# Mutating a helical minibinder against the major tail protein

This site on the major tail protein posed a mixed chemical problem: aromatic and aliphatic side chains from its strands and a helix lay beside an acidic loop and scattered basic groups. A binder had to cover the nonpolar surface while accommodating the charges around it. All structures and effects on binding described here were predicted from computer-generated models of the interface, and none was measured.

Target sequence: MAVQATCPELKDILAANECLENFGGLGINVYAFNKADLKAPLKAEKNIYPALTSESFNTGKGLYKFECKESSQGHTFESLGRRKGFKQQLDYVLESVDAESAVVARAMNNLDLGYIIQDGAKSIIVYDSQHKFEYASGGIKGDTGKKPDDDRQVELSGTLQPTMYGRYEITEPETGGWDSLLASKNA

Starting binder sequence: SRIQQMQNLLPFMQHMLEQLQEMREERRQRGGGGDEEELEELEELIEELQEEIEYMQQQLAAQ

Structure prediction before any mutation:
């Protein structure tokens, strides 16, 4: 039968934002991909990107999965002005990452990454074929203290701009979800 | 869990390392007269990333 048939109206959009926060009772996964691993740049129709399959990626490539601290991820957007598009902001906290998190941050910032974030039954994609997602100065933060403790996590904050819409959606694979597209599963 | 996250991150970290090593080789082939500061920074990043990957592998192997 048809998937969610109704396009979000303004009130539905507000409910969707609440669903993002309301589903924070479980660890929310963030999926990343290297744009260079795509066989071809993705093209959206309006604010909706086509479904990904294993054929969307070069052989042996796919998604990478990050477990985020519960209720830590956030996606917001703001207009850059008339005819200037949107600035998207993505924040999340990676659990259980080493105190040398600056190395991870610097390495990630050297790749041109796209992101997929689960929002209950829907998924948000943060991606643009031309513009790079950029972590802000100080936008990746780890505990660099000398003491061993439980704050081994990385707080990440970055932006993608300009994009034609502030929020883009993409359909999750019906079989196996996003995990079915992990690079580790594509030989 | 910490173990699951390291298992998730390791493939990504290894992918990053491969990508950075390819960038390093491309810059070396441009003939050492390129941006020395940029190449040095890239080499430092690669070394630090290798150390982090080795650390994760050691933690996972101890399981």
């Amino acid at each position: 039968m048809a998937v969610q048939a109704t396009c979000p109206e303004l009130k539905d959009i507000l409910a969707a934002n609440e669903c993002l926060e309301n589903f924070g009772g479980l660890g929310i996964n963030v999926y990343a991909f290297n744009k260079a691993d795509l066989k071809a740049p993705l093209k959206a129709e309006k604010n909706i990107y086509p479904a990904l399959t294993s054929e969307s990626f070069n052989t042996g490539k796919g998604l990478y999965k990050f477990e985020c601290k519960e209720s830590s991820q956030g996606h917001t957007f703001e207009s850059l002005g008339r005819r200037k598009g949107f600035k998207q902001q993505l924040d999340y906290v990676l659990e259980s990452v080493d105190a040398e998190s600056a190395v991870v941050a610097r390495a990630m910032n050297n790749l041109d990454l796209g992101y997929i974030i689960q929002d209950g039954a829907k998924s948000i994609i943060v991606y643009d074929s031309q513009h790079k997602f950029e972590y802000a100065s100080g936008g990746i933060k780890g505990d660099t203290g000398k003491k061993p403790d439980d704050d081994r996590q990385v707080e990440l904050s970055g932006t993608l701009q300009p994009t034609m819409y502030g929020r883009y959606e993409i359909t999750e694979p019906e079989t196996g979800g996003w995990d079915s597209l992990l690079a580790s599963k594509n030989a | 869990s910490r173990i699951q996250q390291m298992q998730n991150l390791l493939p990504f970290m290894q992918h990053m390392l491969e990508q950075l090593q390819e960038m390093r080789e491309e810059r070396r082939q441009r003939g050492g007269g390129g941006d020395e500061e940029e190449l040095e920074e890239l080499e430092e990043l690669i070394e630090e990333l290798q150390e982090e990957i080795e650390y994760m592998q050691q933690q996972l192997a101890a399981q």

The 63-residue binder met the site with two helices. Each design was made from, and compared with, the best so far, called the incumbent. Target residues are identified as such; all others belong to the binder.

## F12→R and M13→G

Combining F12→R and M13→G in the first helix sharply decreased predicted affinity. F12 had rested against target Y64, F66, M108, L111 and L113, and M13 against target V104. The design had no reliable pose, but a charge in that hydrophobic patch and a helix-destabilizing glycine were both plausible liabilities.

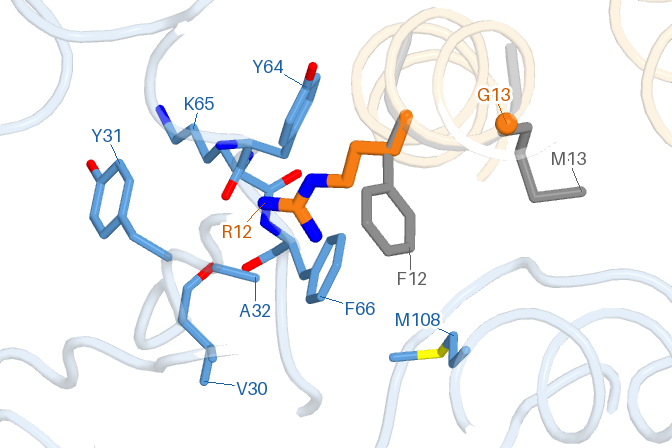
F12→R and M13→G are overlaid on the earlier pose near target Y64, F66 and M108, with old side chains gray, new ones orange and target residues blue. In every panel, a dashed line is a polar contact in that particular model; the description keeps to bonds found in a majority of the models.

## F12→I and H15→Q

F12→I with H15→Q was predicted to weaken binding greatly. H15 had hydrogen-bonded to target N34, D37 and Y64. The new contacts were uncertain; isoleucine preserved hydrophobicity, but losing two neighboring rings may have spoiled the fit around target Y64.

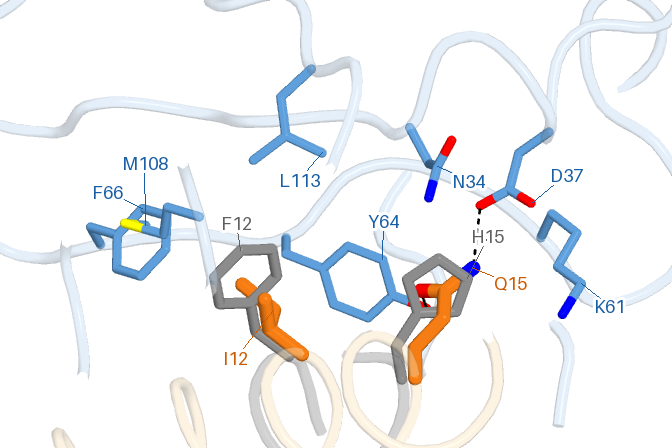
F12→I and H15→Q are shown with target N34, D37, Y64 and F66.

## F12→A and L20→I

Predicted affinity decreased with F12→A and L20→I. Alanine removed the aromatic ring, while isoleucine put a β-branched side chain where L20 had touched target N110. Without a dependable pose, the cost could not be divided between them.

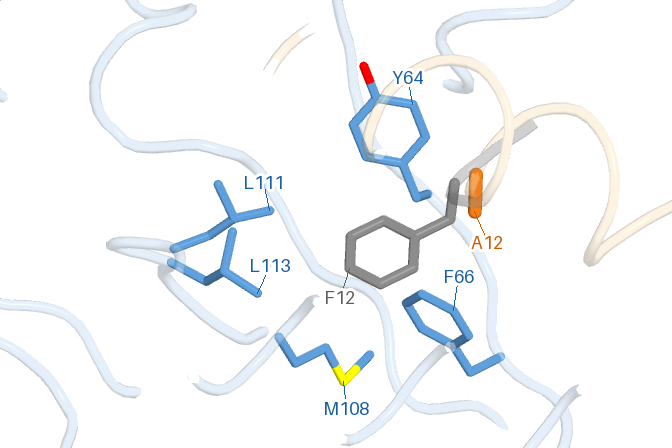
F12→A is shown with target Y64, F66, M108, L111 and L113.

## N8→I and L45→F

The design carrying N8→I and L45→F was predicted to bind more weakly. N8 had contacted target K65, and L45, in the second helix, had lain against target R106 and A107. Phenylalanine may have fitted that helical surface poorly, although the complex was too uncertain to show this.

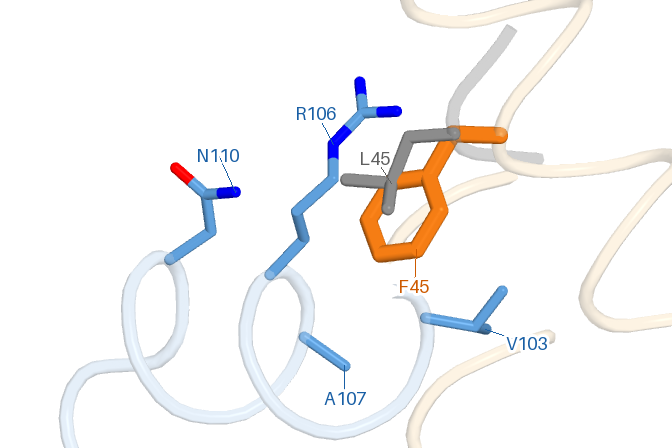
L45→F appears beside target V103, R106, A107 and N110.

## N8→G and L20→Y

N8→G with L20→Y left predicted affinity about the same, and the starting design remained the incumbent. Y20 kept the contact with target N110, packed against target A107 and hydrogen-bonded to its backbone. G8 scarcely reached target K65, and H15 lost its bond to target D37, so gains and losses may have cancelled.

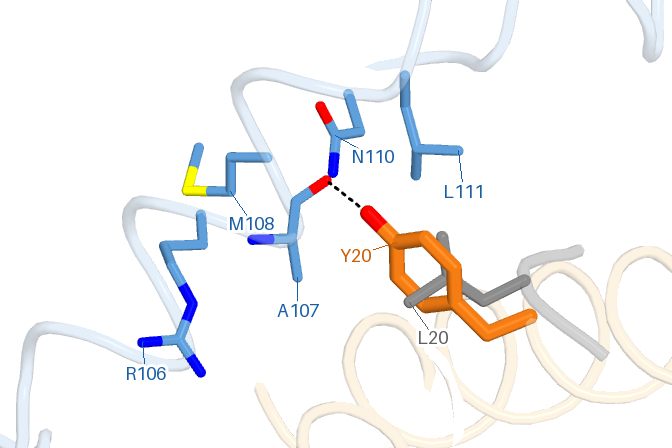
L20→Y is shown with target A107, N110 and L111.

## P11→R and F12→V

A large decrease in predicted affinity followed P11→R and F12→V. Both original residues had contacted target Y64, and their replacements could not be placed reliably. Every design lacking F12 had fared worse, suggesting that its broad ring suited the patch, though each carried a second mutation.

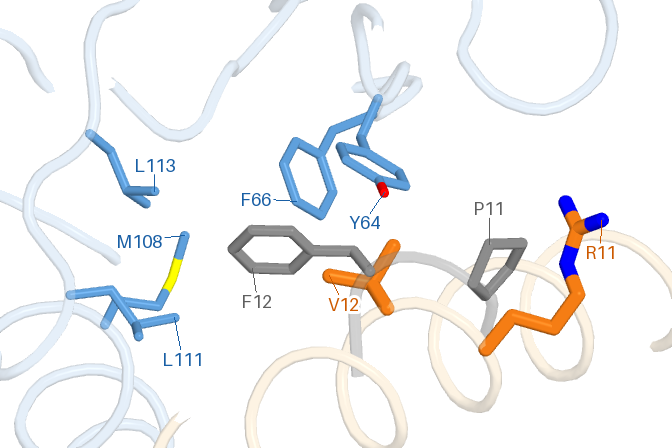
P11→R and F12→V appear near target Y64, F66 and M108.

## N8→D and L9→Y

Together, N8→D and L9→Y lowered predicted affinity. N8 and L9 had lain against target K65 and F66, respectively. No trustworthy pose emerged; tyrosine may have been too bulky or polar there, and aspartate generally disfavors the middle of a helix.

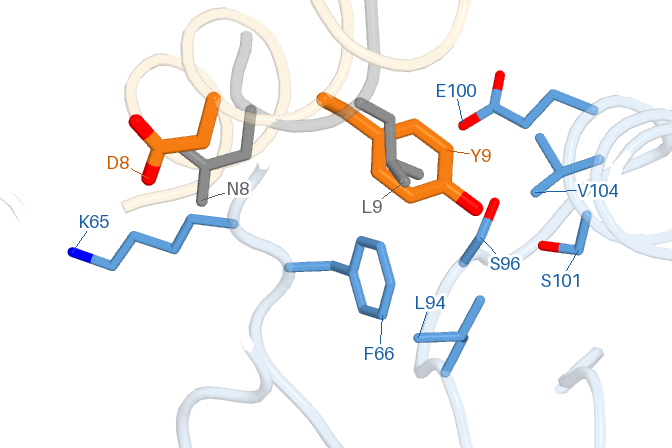
N8→D and L9→Y are shown with target K65, F66 and L94.

## Q5→N and P11→A

Q5→N with P11→A increased predicted affinity, and this design became the incumbent. The shorter N5 kept the hydrogen bonds to the backbone of target E67 and E95 but gave up target S96. A11 only grazed target Y64, and L9 loosened against target F66, while M56 and Q59 gained contacts with target A99 and D98, respectively. Removing proline may have regularized the first helix, but neither mutation was tested alone.

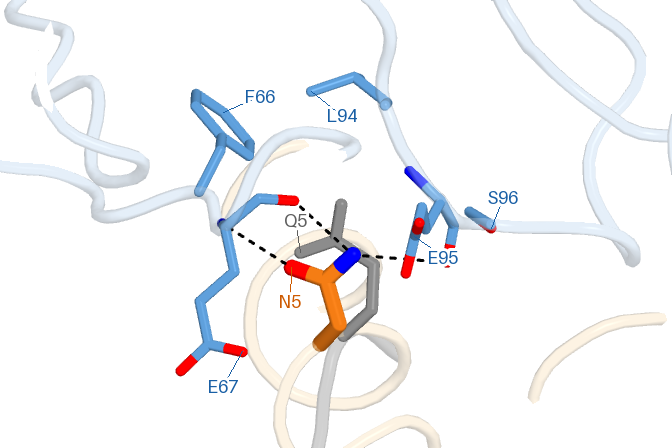
Q5→N appears beside target E67, E95 and S96.

## S1→Y and L45→W

With S1→Y and L45→W, predicted affinity fell steeply. In the incumbent, the S1 backbone hydrogen-bonded to target E67, and L45 fitted against target R106, A107 and N110. The new pose was unreliable, but the result echoed L45→F in suggesting that large rings did not suit position 45.

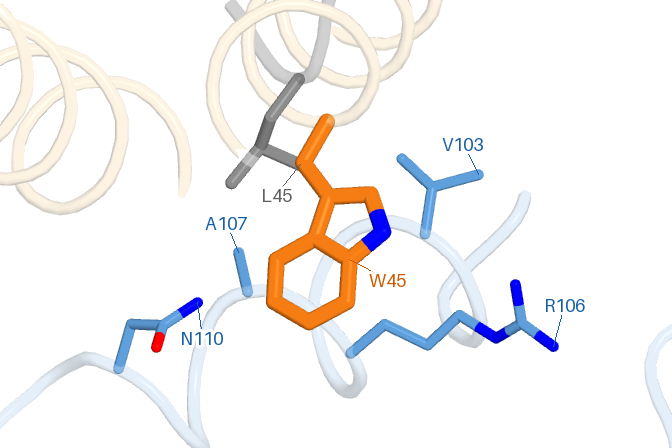
L45→W is shown with target R106, A107 and N110.

## L9→M and R30→Q

L9→M and R30→Q were predicted to strengthen binding, and both were carried forward. L9 had only brushed target F66 and the nearby loop, whereas M9 packed against target F66 and V97. Position 30 made no consistent target contact in either form. Methionine's longer, flexible chain was therefore the likelier explanation, although its effect was not isolated.

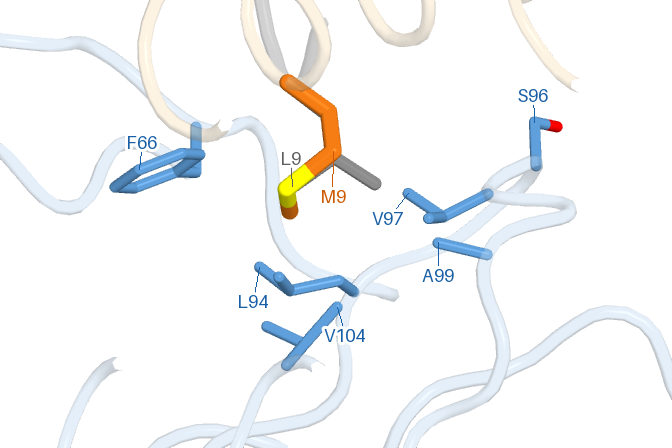
L9→M appears among target F66, L94 and V97.

## H15→N and Y55→K

Predicted affinity was essentially unchanged by H15→N and Y55→K, and neither was kept. N15 retained hydrogen bonds to target D37 and Y64 but not N34, while K55 lost the tyrosine's contact with target D98. New packing elsewhere, including F12 against target A32, may have compensated.

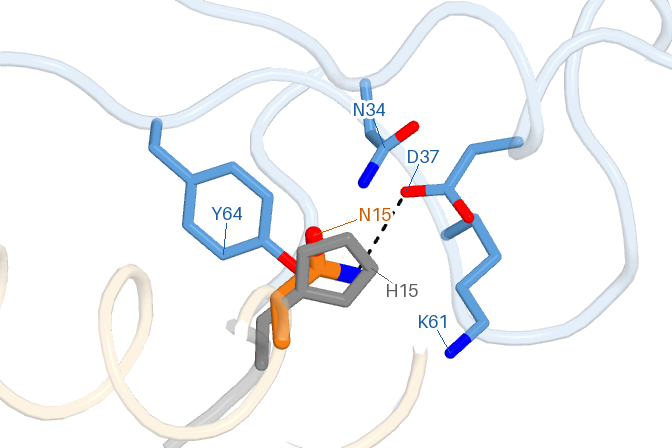
H15→N is shown with target N34, D37 and Y64.

## L45→K and E48→R

Introducing L45→K and E48→R greatly decreased predicted affinity. K45 hydrogen-bonded to target N110 but lost the packing against target R106 and A107. R48 still touched target V103, but the salt bridge from E48 to target R106 was gone. Two added positive charges near that arginine probably compounded the lost packing.

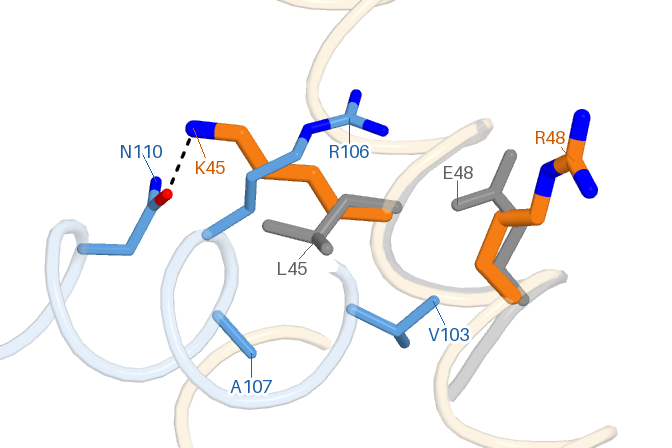
L45→K and E48→R appear beside target V103, R106 and N110.

## H15→Y and E51→K

Predicted affinity rose with H15→Y and E51→K, making this design the incumbent. Y15 hydrogen-bonded to target N34 and D37 and still packed against target N34 and Y64, though the hydrogen bond to the latter disappeared. M9 also reached target L94. Position 51 had no persistent target contact before or after. The larger ring may have fitted better, but the contacts did not clearly explain the gain.

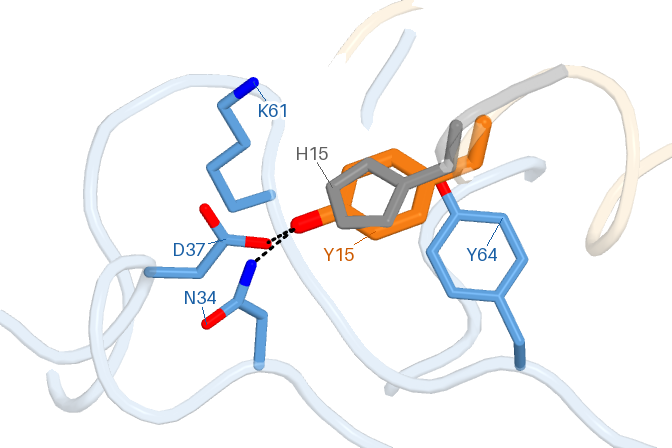
H15→Y is shown with target N34, D37 and Y64.

## S1→L and E52→R

S1→L with E52→R was predicted to weaken binding. L1 lost an already marginal contact with target E67. R52 stayed against target E100 and V103 but lost the packing on target A99 and the hydrogen bond to the target E100 backbone. Those interactions may have mattered more than any attraction between arginine and the acidic loop.

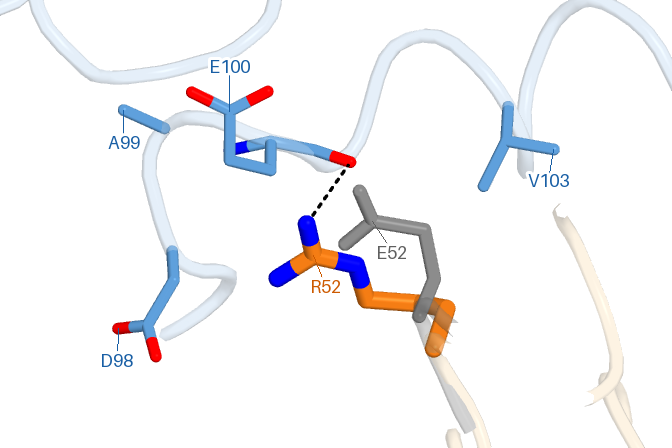
E52→R appears near target A99, E100 and V103.

## M16→L and E48→Q

M16→L and E48→Q made little difference to predicted affinity, so the incumbent stood. Like methionine, L16 covered target A107, M108 and L111. Q48 kept the contact with target V103 and replaced the salt bridge to target R106 with a hydrogen bond, while E52 gained a salt bridge to target R152. Both conservative mutations apparently preserved much of the local chemistry.

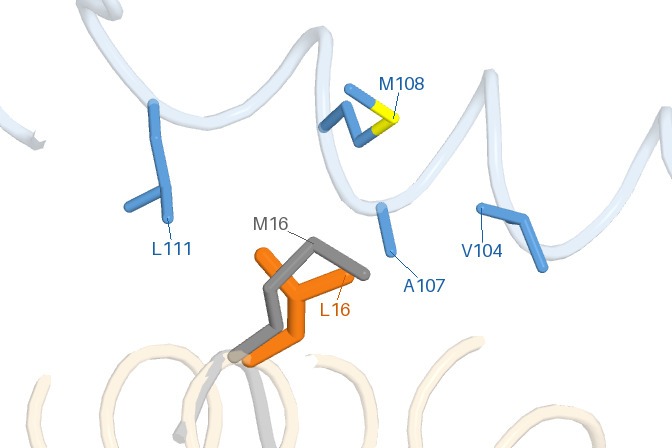
M16→L is shown with target A107, M108 and L111.

## E41→W and L45→R

The pairing of E41→W and L45→R decreased predicted affinity. Position 41 exchanged a glancing contact with target R106 for one with target N110. R45 lost the packing against target A107 and N110 and brought its charge close to target R106, making repulsion a likely contributor.

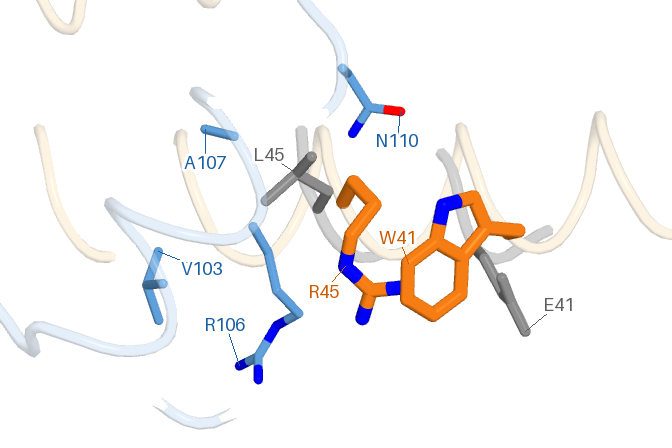
E41→W and L45→R appear beside target R106, A107 and N110.

## R2→E and L20→Y

R2→E with L20→Y was predicted to weaken binding severely and was not kept. E2 still touched target S96, while Y20 retained target A107 and N110, added target L111 and hydrogen-bonded to the target A107 backbone. These contacts did not account for the loss. Because L20→Y had been tolerated earlier, repulsion between E2 and the target's acidic loop was plausible, although the two designs differed elsewhere too.

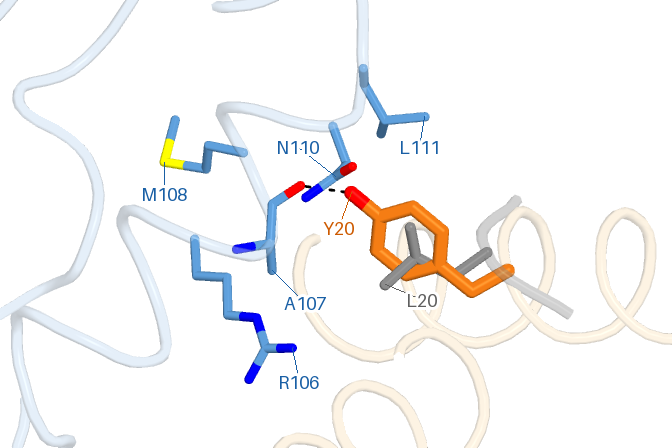
L20→Y is shown among target A107, N110 and L111.

## The final design

The best design overall carried Q5→N, L9→M, P11→A, H15→Y, R30→Q and E51→K, and its predicted affinity was far higher than that of the starting binder.

Final binder sequence: SRIQNMQNMLAFMQYMLEQLQEMREERRQQGGGGDEEELEELEELIEELQKEIEYMQQQLAAQ

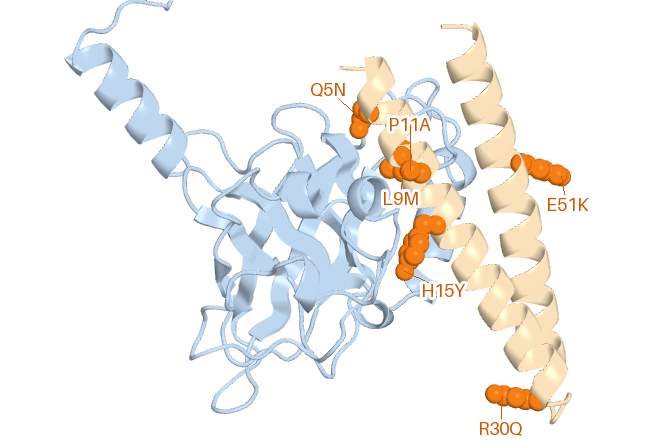
The final complex is shown with the target pale blue, the binder pale orange and the side chains that differ from the start as orange spheres.

## What this target wants from a binder

Because mutations came in pairs, preferences at single positions remained inferences. On the first helix, the predictions favored a hydrophobic center: phenylalanine at 12 against target Y64, F66 and M108, methionine at 9 reaching target F66, L94 and V97, and methionine or leucine at 16. Hydrogen bonds flanked it, from an amide at 5 to the backbone of target E67 and E95, and from tyrosine at 15 to target N34 and D37. Alanine appeared preferable to proline at 11.

On the second helix, the predictions favored leucine at 45 against target R106, A107 and N110, glutamate or glutamine at 48 to engage target R106, and glutamate at 52 to bond to the target E100 backbone. They disfavored designs that replaced F12, put aromatic or basic residues at 45, or reversed the charge at 2, 48 or 52.